Biochemist: The target is the bacterial polyketide biosynthesis acyl-carrier protein AcpK: MKREEILPLIHEAIVEVLPELDGHDFQETDSLDALGANSMDRAEIVMIVLEAMNLEIPLVDTFGPQNLGELARHLADKTAVAR

The starting antibody Fv, numbered sequentially along each chain, is: VH: EVQLVQSGAEVKKPGESLKISCKGSGYTSKYILIGWVRQMPGKGLEWMGIIEIQDSLTRYSPSFQGQVTISADKSISTAYLQWSSLKASDTAMYYCARYEVKLAALAFWGQGTLVTVSS VL: DIVMTQSPDSLAVSLGERATINCKSSQSLKLRLNGKNRLAWYQQKPGQPPKLLIYWASTRASGVPDRFSGSGSGTDFTLTISSLQAEDVAVYYCQQGRFLPYTFGQGTKVEIK

Structure prediction before any mutation:
């Protein structure tokens, strides 16, 4: 999957876990921490995205990205390696 | 294989402090979520809260916020449940369990710690 | 908080017969993005800690016998024991894993009739 396809999945997963952000104008530079997600919220959000991508990697392999754009890039790279 | 071993049963008086432990082994990842569950005598399961071992970030059920402290020592893979001043109503079995985000469920359970608070 | 309501509170079933436990949540447990229901079932035998039976509403945990099955979606879920065995005498709990705090149902005691 391409980064541009993954970003909307991330946005939807954020709203699934933090429904108060429904209708929020997400920026690629937003961080999950700044949006109010704690470490458990982040784990839930990322797992929902991985399931939607049908991507089977350990959750710890998703750590590192500091913002939504970096997260989308990181996950896109993981699909390219898996192919 | 994940194993959770809890500290032994406790008999306490009202007003005393207590810290019980949940030690994990068999972890292959440093991302570990441990939940605490209370079961009062003859009653059902109550979700108390959860902690991530590595960063000690916690979330409490509103019913337990301010009533207990959940903490961790990552160097020994141990989570704790703590009271500063026990009440008779704290008499219960306390379980720790590993929450698996992948399953959205408490997949591995400790053996339980019975806490009895009586005068 | 999401209220989880089980029915019945207790159930007596003859050996080899079907046991059916219902669980209802006050809000949908189905994630829109992946269609999965964040609902788990646990078995607690007398004197033992709870044991995970079912996750994602219908997926059987490792080592759980085929006679246990989970079904349902959204707000209404069912645990079915197709042919009750003596070792199935326990209290069964549902739990939602969608919204913190992850609340449990009140439990259903299953006994041999």
């Amino acid at each position: 999957m391409k980064r541009e396809e993954i970003l909307p999945l991330i946005h939807e997963a954020i709203v699934e876990v933090l429904p108060e952000l429904d209708g929020h104008d997400f920026q690629e530079t937003d961080s999950l921490d700044a949006l109010g997600a704690n470490s458990m919220d982040r784990a839930e959000i990322v797992m929902i995205v991985l399931e939607a991508m049908n991507l089977e990697i350990p959750l710890v392999d998703t750590f590192g990205p500091q913002n939504l754009g970096e997260l989308a890039r990181h996950l896109a790279d993981k699909t390219a390696v898996a192919r | 294989e994940v194993q959770l071993v809890q500290s032994g049963a406790e008999v306490k008086k009202p007003g005393e402090s207590l810290k019980i432990s949940c030690k994990g082994s068999g972890y292959t990842s440093k991302y570990i979520l441990i939940g605490w569950v209370r079961q009062m005598p003859g009653k059902g399961l109550e979700w108390m809260g959860i902690i991530e071992i590595q960063d000690s970030l916690t979330r409490y059920s509103p019913s337990f916020q301010g009533q207990v402290t959940i903490s961790a020592d990552k160097s020994i893979s141990t989570a704790y449940l703590q009271w500063s001043s026990l009440k008779a109503s704290d008499t219960a079995m306390y379980y720790c369990a590993r929450y698996e985000v992948k399953l959205a469920a408490l997949a591995f359970w400790g053996q339980g710690t019975l806490v009895t608070v009586s005068s | 908080d999401i209220v989880m309501t089980q029915s019945p509170d207790s159930l007596a079933v003859s050996l080899g017969e079907r046991a059916t436990i219902n669980c209802k949540s006050s809000q949908s447990l189905k994630l829109r993005l992946n269609g999965k229901n964040r609902l788990a079932w646990y078995q607690q035998k007398p004197g033992q800690p709870p044991k995970l039976l079912i996750y994602w509403a219908s997926t059987r945990a490792s080592g759980v016998p085929d006679r246990f099955s989970g079904s349902g979606s959204g707000t209404d879920f069912t645990l079915t024991i197709s042919s009750l065995q003596a070792e199935d005498v326990a209290v069964y709990y549902c739990q939602q894993g969608r919204f913190l705090p992850y609340t449990f149902g009140q439990g259903t005691k299953v006994e041999i009739k």

Structural biologist: Every structure and outcome here comes from computational prediction, with nothing measured in an assay.

Biochemist: What happens with heavy isoleucine 50 to glutamine plus light leucine 33 to tyrosine?

Structural biologist: The pair is predicted to be deleterious. In the parent, heavy Ile50 rests against target Met40, and light Leu33 nestles among target Glu12, Ala13, Ile48 and Ala52. The mutant cannot be placed reliably, so added polarity or added bulk could be responsible. The starting design remains the parent.

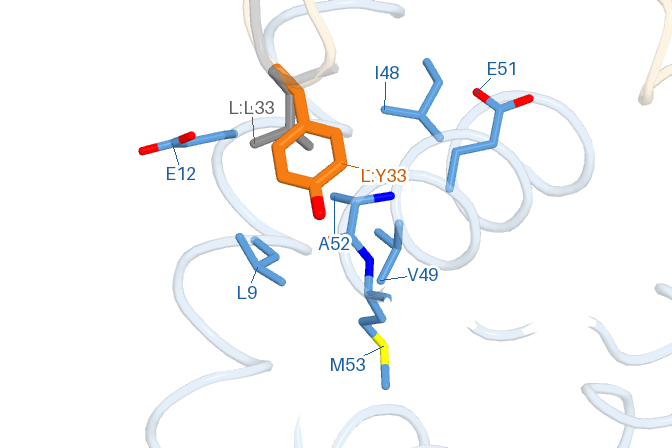
Light leucine 33 to tyrosine, overlaid on the parent's pose near target Glu12, Ile48 and Ala52, with the old side chain gray, the new orange and target residues blue. Dashes in these pictures mark polar contacts in a single prediction; the text goes by what most predictions agree on, which may be fewer bonds.

Biochemist: And light leucine 31 to isoleucine with light lysine 36 to alanine?

Structural biologist: These are expected to reduce affinity. Leu31 lies against target Glu16 and Ile48, while Lys36 forms a salt bridge with target Glu51. Alanine cannot make that bridge, and isoleucine branches differently, but the mutant's pose is uncertain and neither edit can be singled out.

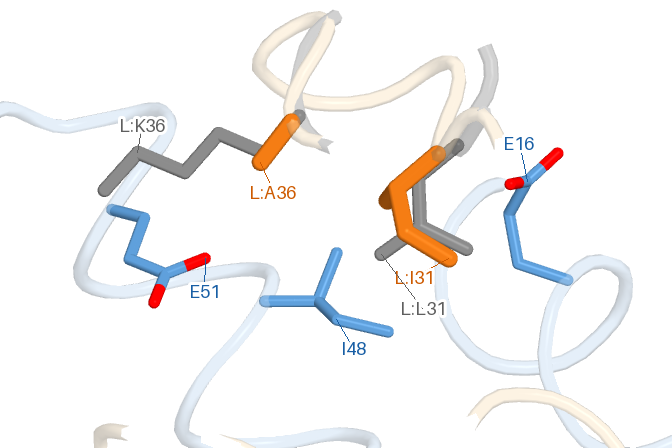
Light leucine 31 to isoleucine and lysine 36 to alanine, overlaid on the parent's pose by target Glu16, Ile48 and Glu51.

Biochemist: What about heavy leucine 57 to valine?

Structural biologist: The modelled interaction gets stronger. This CDR-H2 residue keeps touching target Asn38 but trades Ser39 for Met40, probably a better partner for a hydrophobic side chain. This mutant becomes the parent.

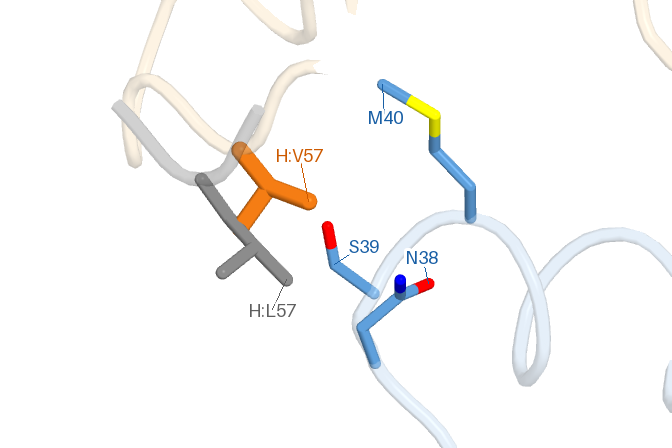
Heavy leucine 57 to valine beside target Asn38, Ser39 and Met40.

Biochemist: How does heavy serine 29 to threonine fare?

Structural biologist: It is predicted to be neutral. Serine in CDR-H1 only grazes target Val60. Threonine, with its extra methyl, makes fuller contact, but that apparently counts for little, and the parent stays.

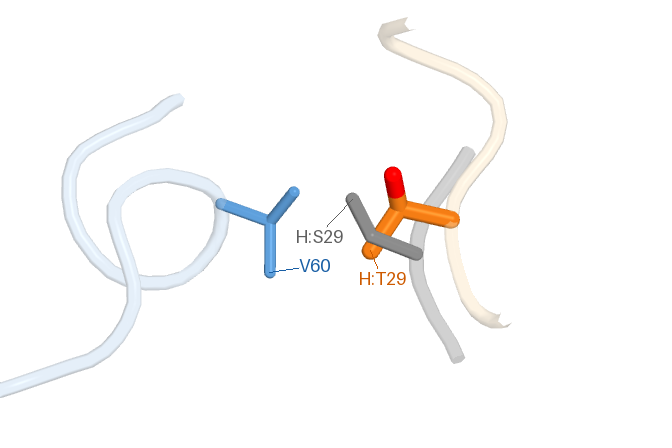
Heavy serine 29 to threonine near target Val60.

Biochemist: And heavy leucine 33 to threonine?

Structural biologist: The predicted effect is strongly negative. Heavy Leu33 is another residue against target Met40, and the mutant has no dependable pose. A shorter, more polar side chain probably covers the methionine poorly.

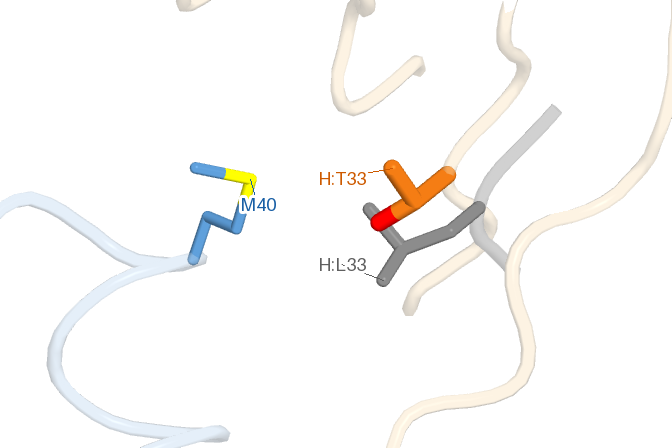
Heavy leucine 33 to threonine next to target Met40.

Biochemist: What does light leucine 33 to phenylalanine do?

Structural biologist: It is expected to reduce affinity sharply. Leucine fits between target Glu12, Ala13, Ile48 and Ala52, whereas the mutant yields no trustworthy arrangement. Phenylalanine is hydrophobic too, so I infer that size and shape matter at this CDR-L1 position.

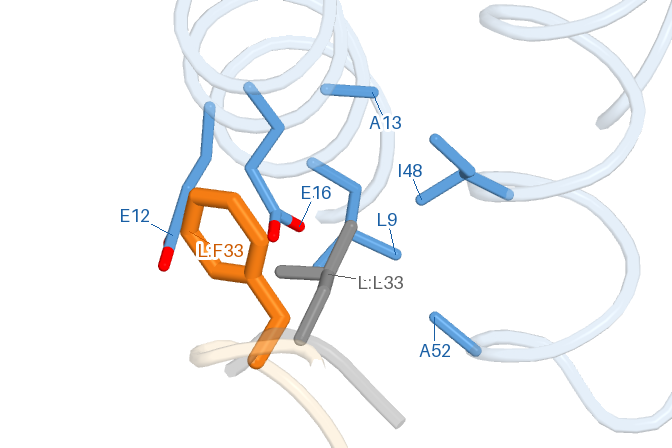
Light leucine 33 to phenylalanine, overlaid on the parent's pose among target Glu12, Ala13, Ile48 and Ala52.

Biochemist: How about light asparagine 34 to lysine?

Structural biologist: The modelled interaction stays about the same. Asparagine hydrogen-bonds to target Glu51, but lysine settles against target Ala52 without pairing with the acid. Elsewhere, heavy Tyr31 gains contact with target Ser39, heavy Arg59 loses its packing against target Met40, and heavy Tyr99 loses its hydrogen bond to target Glu44. The edit is not kept.

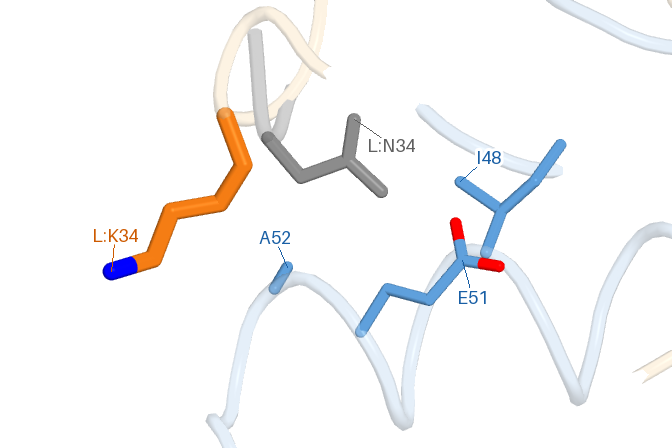
Light asparagine 34 to lysine near target Ile48, Glu51 and Ala52.

Biochemist: And heavy valine 101 to arginine?

Structural biologist: That is predicted to be deleterious. Arginine keeps this CDR-H3 position's contacts with target Ala43 and Met47 and adds a salt bridge to Glu44. However, heavy Tyr31 loses its hydrogen bond to the target's Ser39 backbone and its contacts with Ala43 and Leu59. Accommodating the long side chain may cost more than the bridge returns.

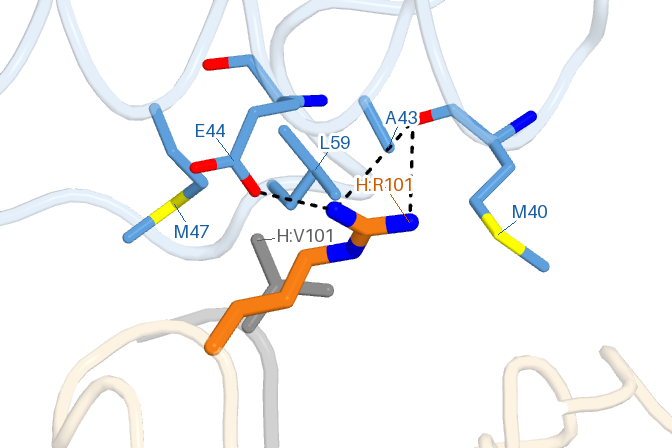
Heavy valine 101 to arginine by target Ala43, Glu44 and Met47.

Biochemist: What comes of light leucine 31 to lysine?

Structural biologist: The modelled interaction gets much weaker. Leucine touches target Glu16 and Ile48, while lysine finds no stable partner despite the nearby acids. The pose moves: light Leu100 and Tyr102 gain contact with target Met40, but heavy Tyr31, Asp55 and Arg59 lose contacts with target Phe63, Ser39 and Met40, respectively. Leucine's packing seems to help seat the whole antibody.

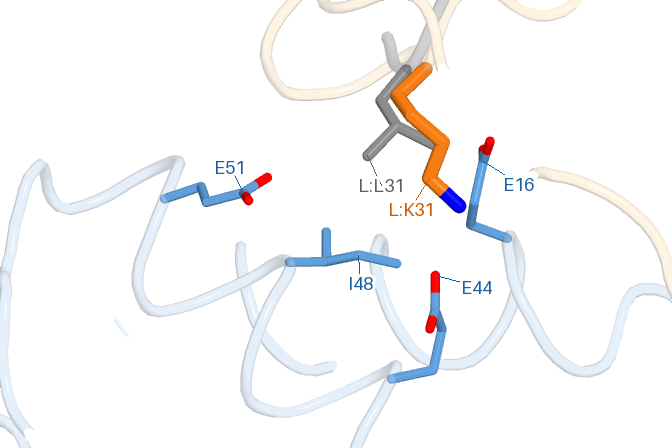
Light leucine 31 to lysine near target Glu16, Glu44 and Ile48.

Biochemist: What about heavy valine 101 to histidine?

Structural biologist: The predicted effect is neutral. Histidine retains target Ala43 and Met47, and also touches and hydrogen-bonds to Glu44. Heavy Tyr99 loses its own bond to that glutamate, so this looks like an even exchange. The parent keeps valine.

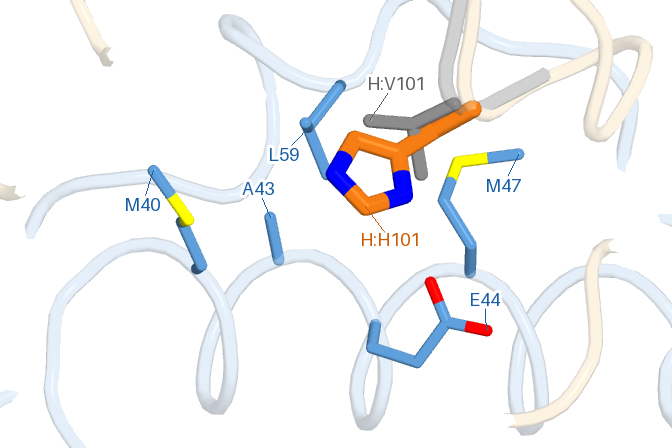
Heavy valine 101 to histidine by target Ala43, Glu44 and Met47.

Biochemist: And heavy aspartate 55 to histidine with light leucine 33 to arginine?

Structural biologist: Together they are predicted to be highly deleterious. The parent's Asp55 hydrogen-bonds to target Ser39, and the mutant cannot be positioned with confidence. Arginine may suit light Leu33's snug site poorly, even with target Glu12 close by, but either edit could contribute.

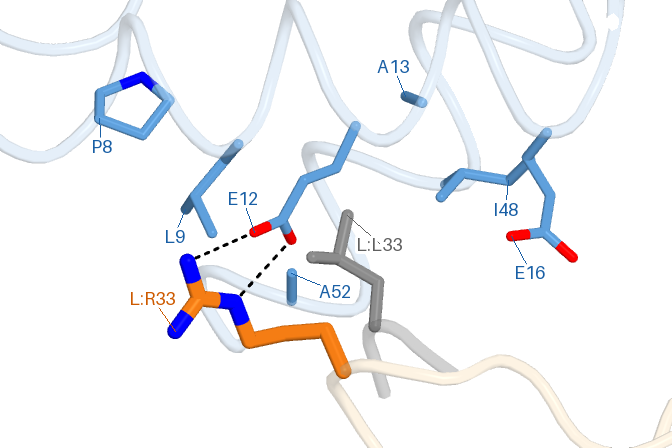
Light leucine 33 to arginine among target Glu12, Ala13, Ile48 and Ala52.

Biochemist: How does heavy serine 29 to valine do?

Structural biologist: Little change in affinity is expected. Serine's glancing touch on target Val60 disappears, valine makes no lasting contact, and heavy Lys30 meets Val60 instead. As with threonine, the position seems peripheral, and serine stays.

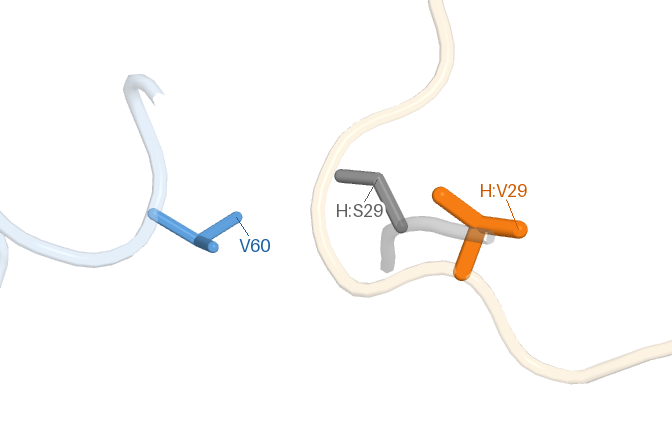
Heavy serine 29 to valine near target Val60.

Biochemist: What about light asparagine 34 to leucine with light phenylalanine 99 to arginine?

Structural biologist: The pair is expected to enhance affinity. Leu34 gives up the hydrogen bond to target Glu51 and lies against Ile48, Glu51 and Ala52. In CDR-L3, where phenylalanine merely brushes target Glu16, Arg99 hydrogen-bonds to that residue's backbone and touches Pro19. Light Arg32 and Lys36 also form salt bridges, absent from the parent, to target Glu16 and Glu51, respectively. Either edit might drive the gain, and both enter the new parent.

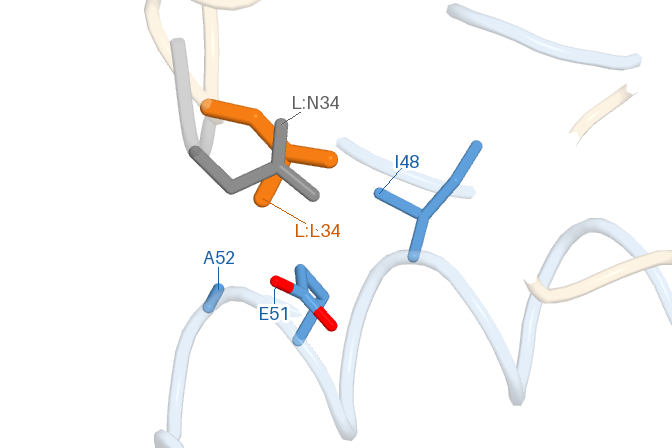
Light asparagine 34 to leucine beside target Ile48, Glu51 and Ala52.

Biochemist: And light leucine 31 to alanine with light leucine 33 to aspartate?

Structural biologist: The predicted effect is severely negative, and the pose is unresolved. Both leucines touch target Ile48 in the parent. Alanine offers less surface, and aspartate brings negative charge to a largely hydrophobic site beside target Glu12. Both are plausible penalties, though I cannot separate them.

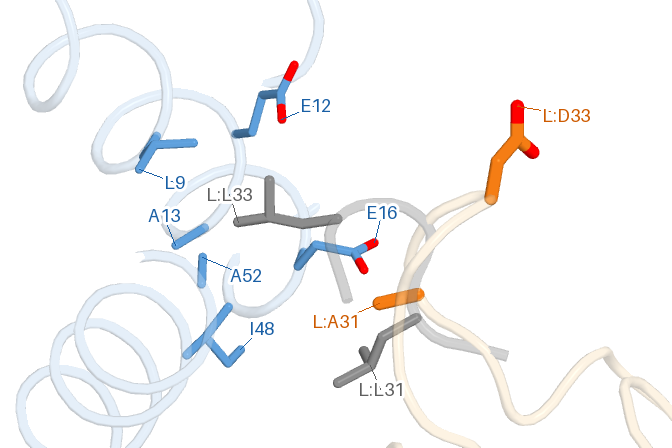
Light leucine 31 to alanine and leucine 33 to aspartate, overlaid on the parent's pose near target Glu12, Glu16 and Ile48.

Biochemist: What does light leucine 100 to tyrosine do?

Structural biologist: It is predicted to be beneficial, and this mutant becomes the parent. Leucine has no consistent target contact, tyrosine only skims target Met40, and light Arg32 loses its salt bridge to target Glu16. Those contacts do not explain the gain.

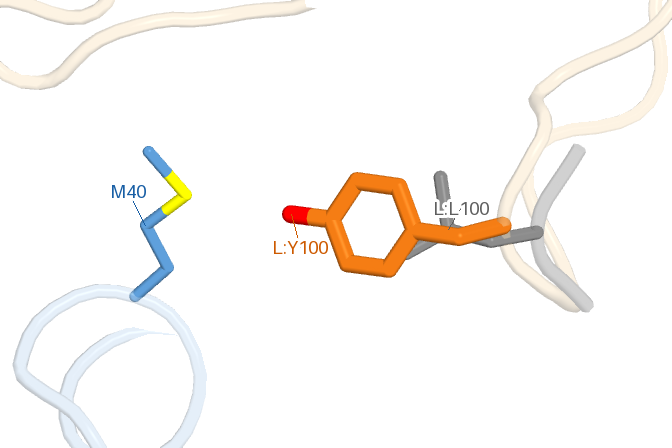
Light leucine 100 to tyrosine near target Met40.

Biochemist: And heavy valine 101 to leucine?

Structural biologist: The modelled interaction is essentially unchanged, so valine stays. The position keeps target Met47 and swaps Glu44 for Ala43. Heavy Arg59 gains contact with target Met40 and light Arg38 with target Glu44, while heavy Tyr99 loses its hydrogen bond to Glu44. These changes seem to balance.

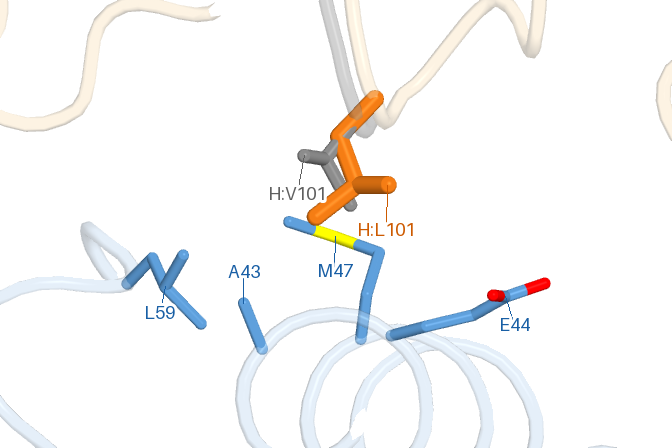
Heavy valine 101 to leucine by target Ala43, Glu44 and Met47.

Biochemist: Which design is best overall?

Structural biologist: The one combining heavy leucine 57 to valine with light asparagine 34 to leucine, phenylalanine 99 to arginine and leucine 100 to tyrosine. Its interface is confidently modelled, and its predicted binding is far stronger than the starting design's.

Its sequence is: VH: EVQLVQSGAEVKKPGESLKISCKGSGYTSKYILIGWVRQMPGKGLEWMGIIEIQDSVTRYSPSFQGQVTISADKSISTAYLQWSSLKASDTAMYYCARYEVKLAALAFWGQGTLVTVSS VL: DIVMTQSPDSLAVSLGERATINCKSSQSLKLRLLGKNRLAWYQQKPGQPPKLLIYWASTRASGVPDRFSGSGSGTDFTLTISSLQAEDVAVYYCQQGRRYPYTFGQGTKVEIK

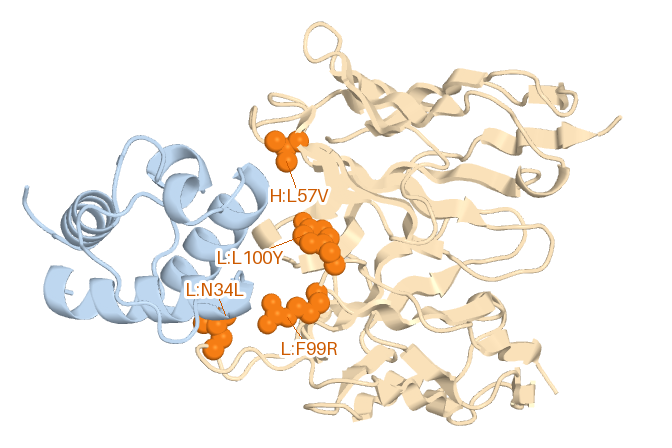
The final complex, with the target pale blue, the antibody pale orange and side chains that differ from the start as orange spheres.

Biochemist: So what does this target want from a binder?

Structural biologist: The predictions favor well-fitted aliphatic side chains on two patches. Heavy Leu33, Ile50 and Val57 surround target Met40, while light Leu31, Leu33 and Leu34 cover the area around target Ile48. Nearby, heavy Tyr31 rests on target Ala43 and Leu59, and heavy position 101 accepts valine, leucine or histidine against target Met47.

Basic residues meet the surrounding acids: light Arg32 pairs with target Glu12, light Arg98 with Glu16, light Arg38 with Glu44, light Lys36 with Glu51 and heavy Arg59 with Asp41. Heavy Asp55, heavy Tyr99 and light Arg99 hydrogen-bond to target Ser39, Glu44 and the Glu16 backbone, respectively, though Tyr99's bond appears dispensable. Tyrosine is favored over leucine at light 100, for unclear reasons.

The predictions argue against threonine at heavy 33, phenylalanine at light 33, lysine at light 31 and arginine at heavy 101. Even on this acidic surface, positive charge appears costly when it displaces good packing.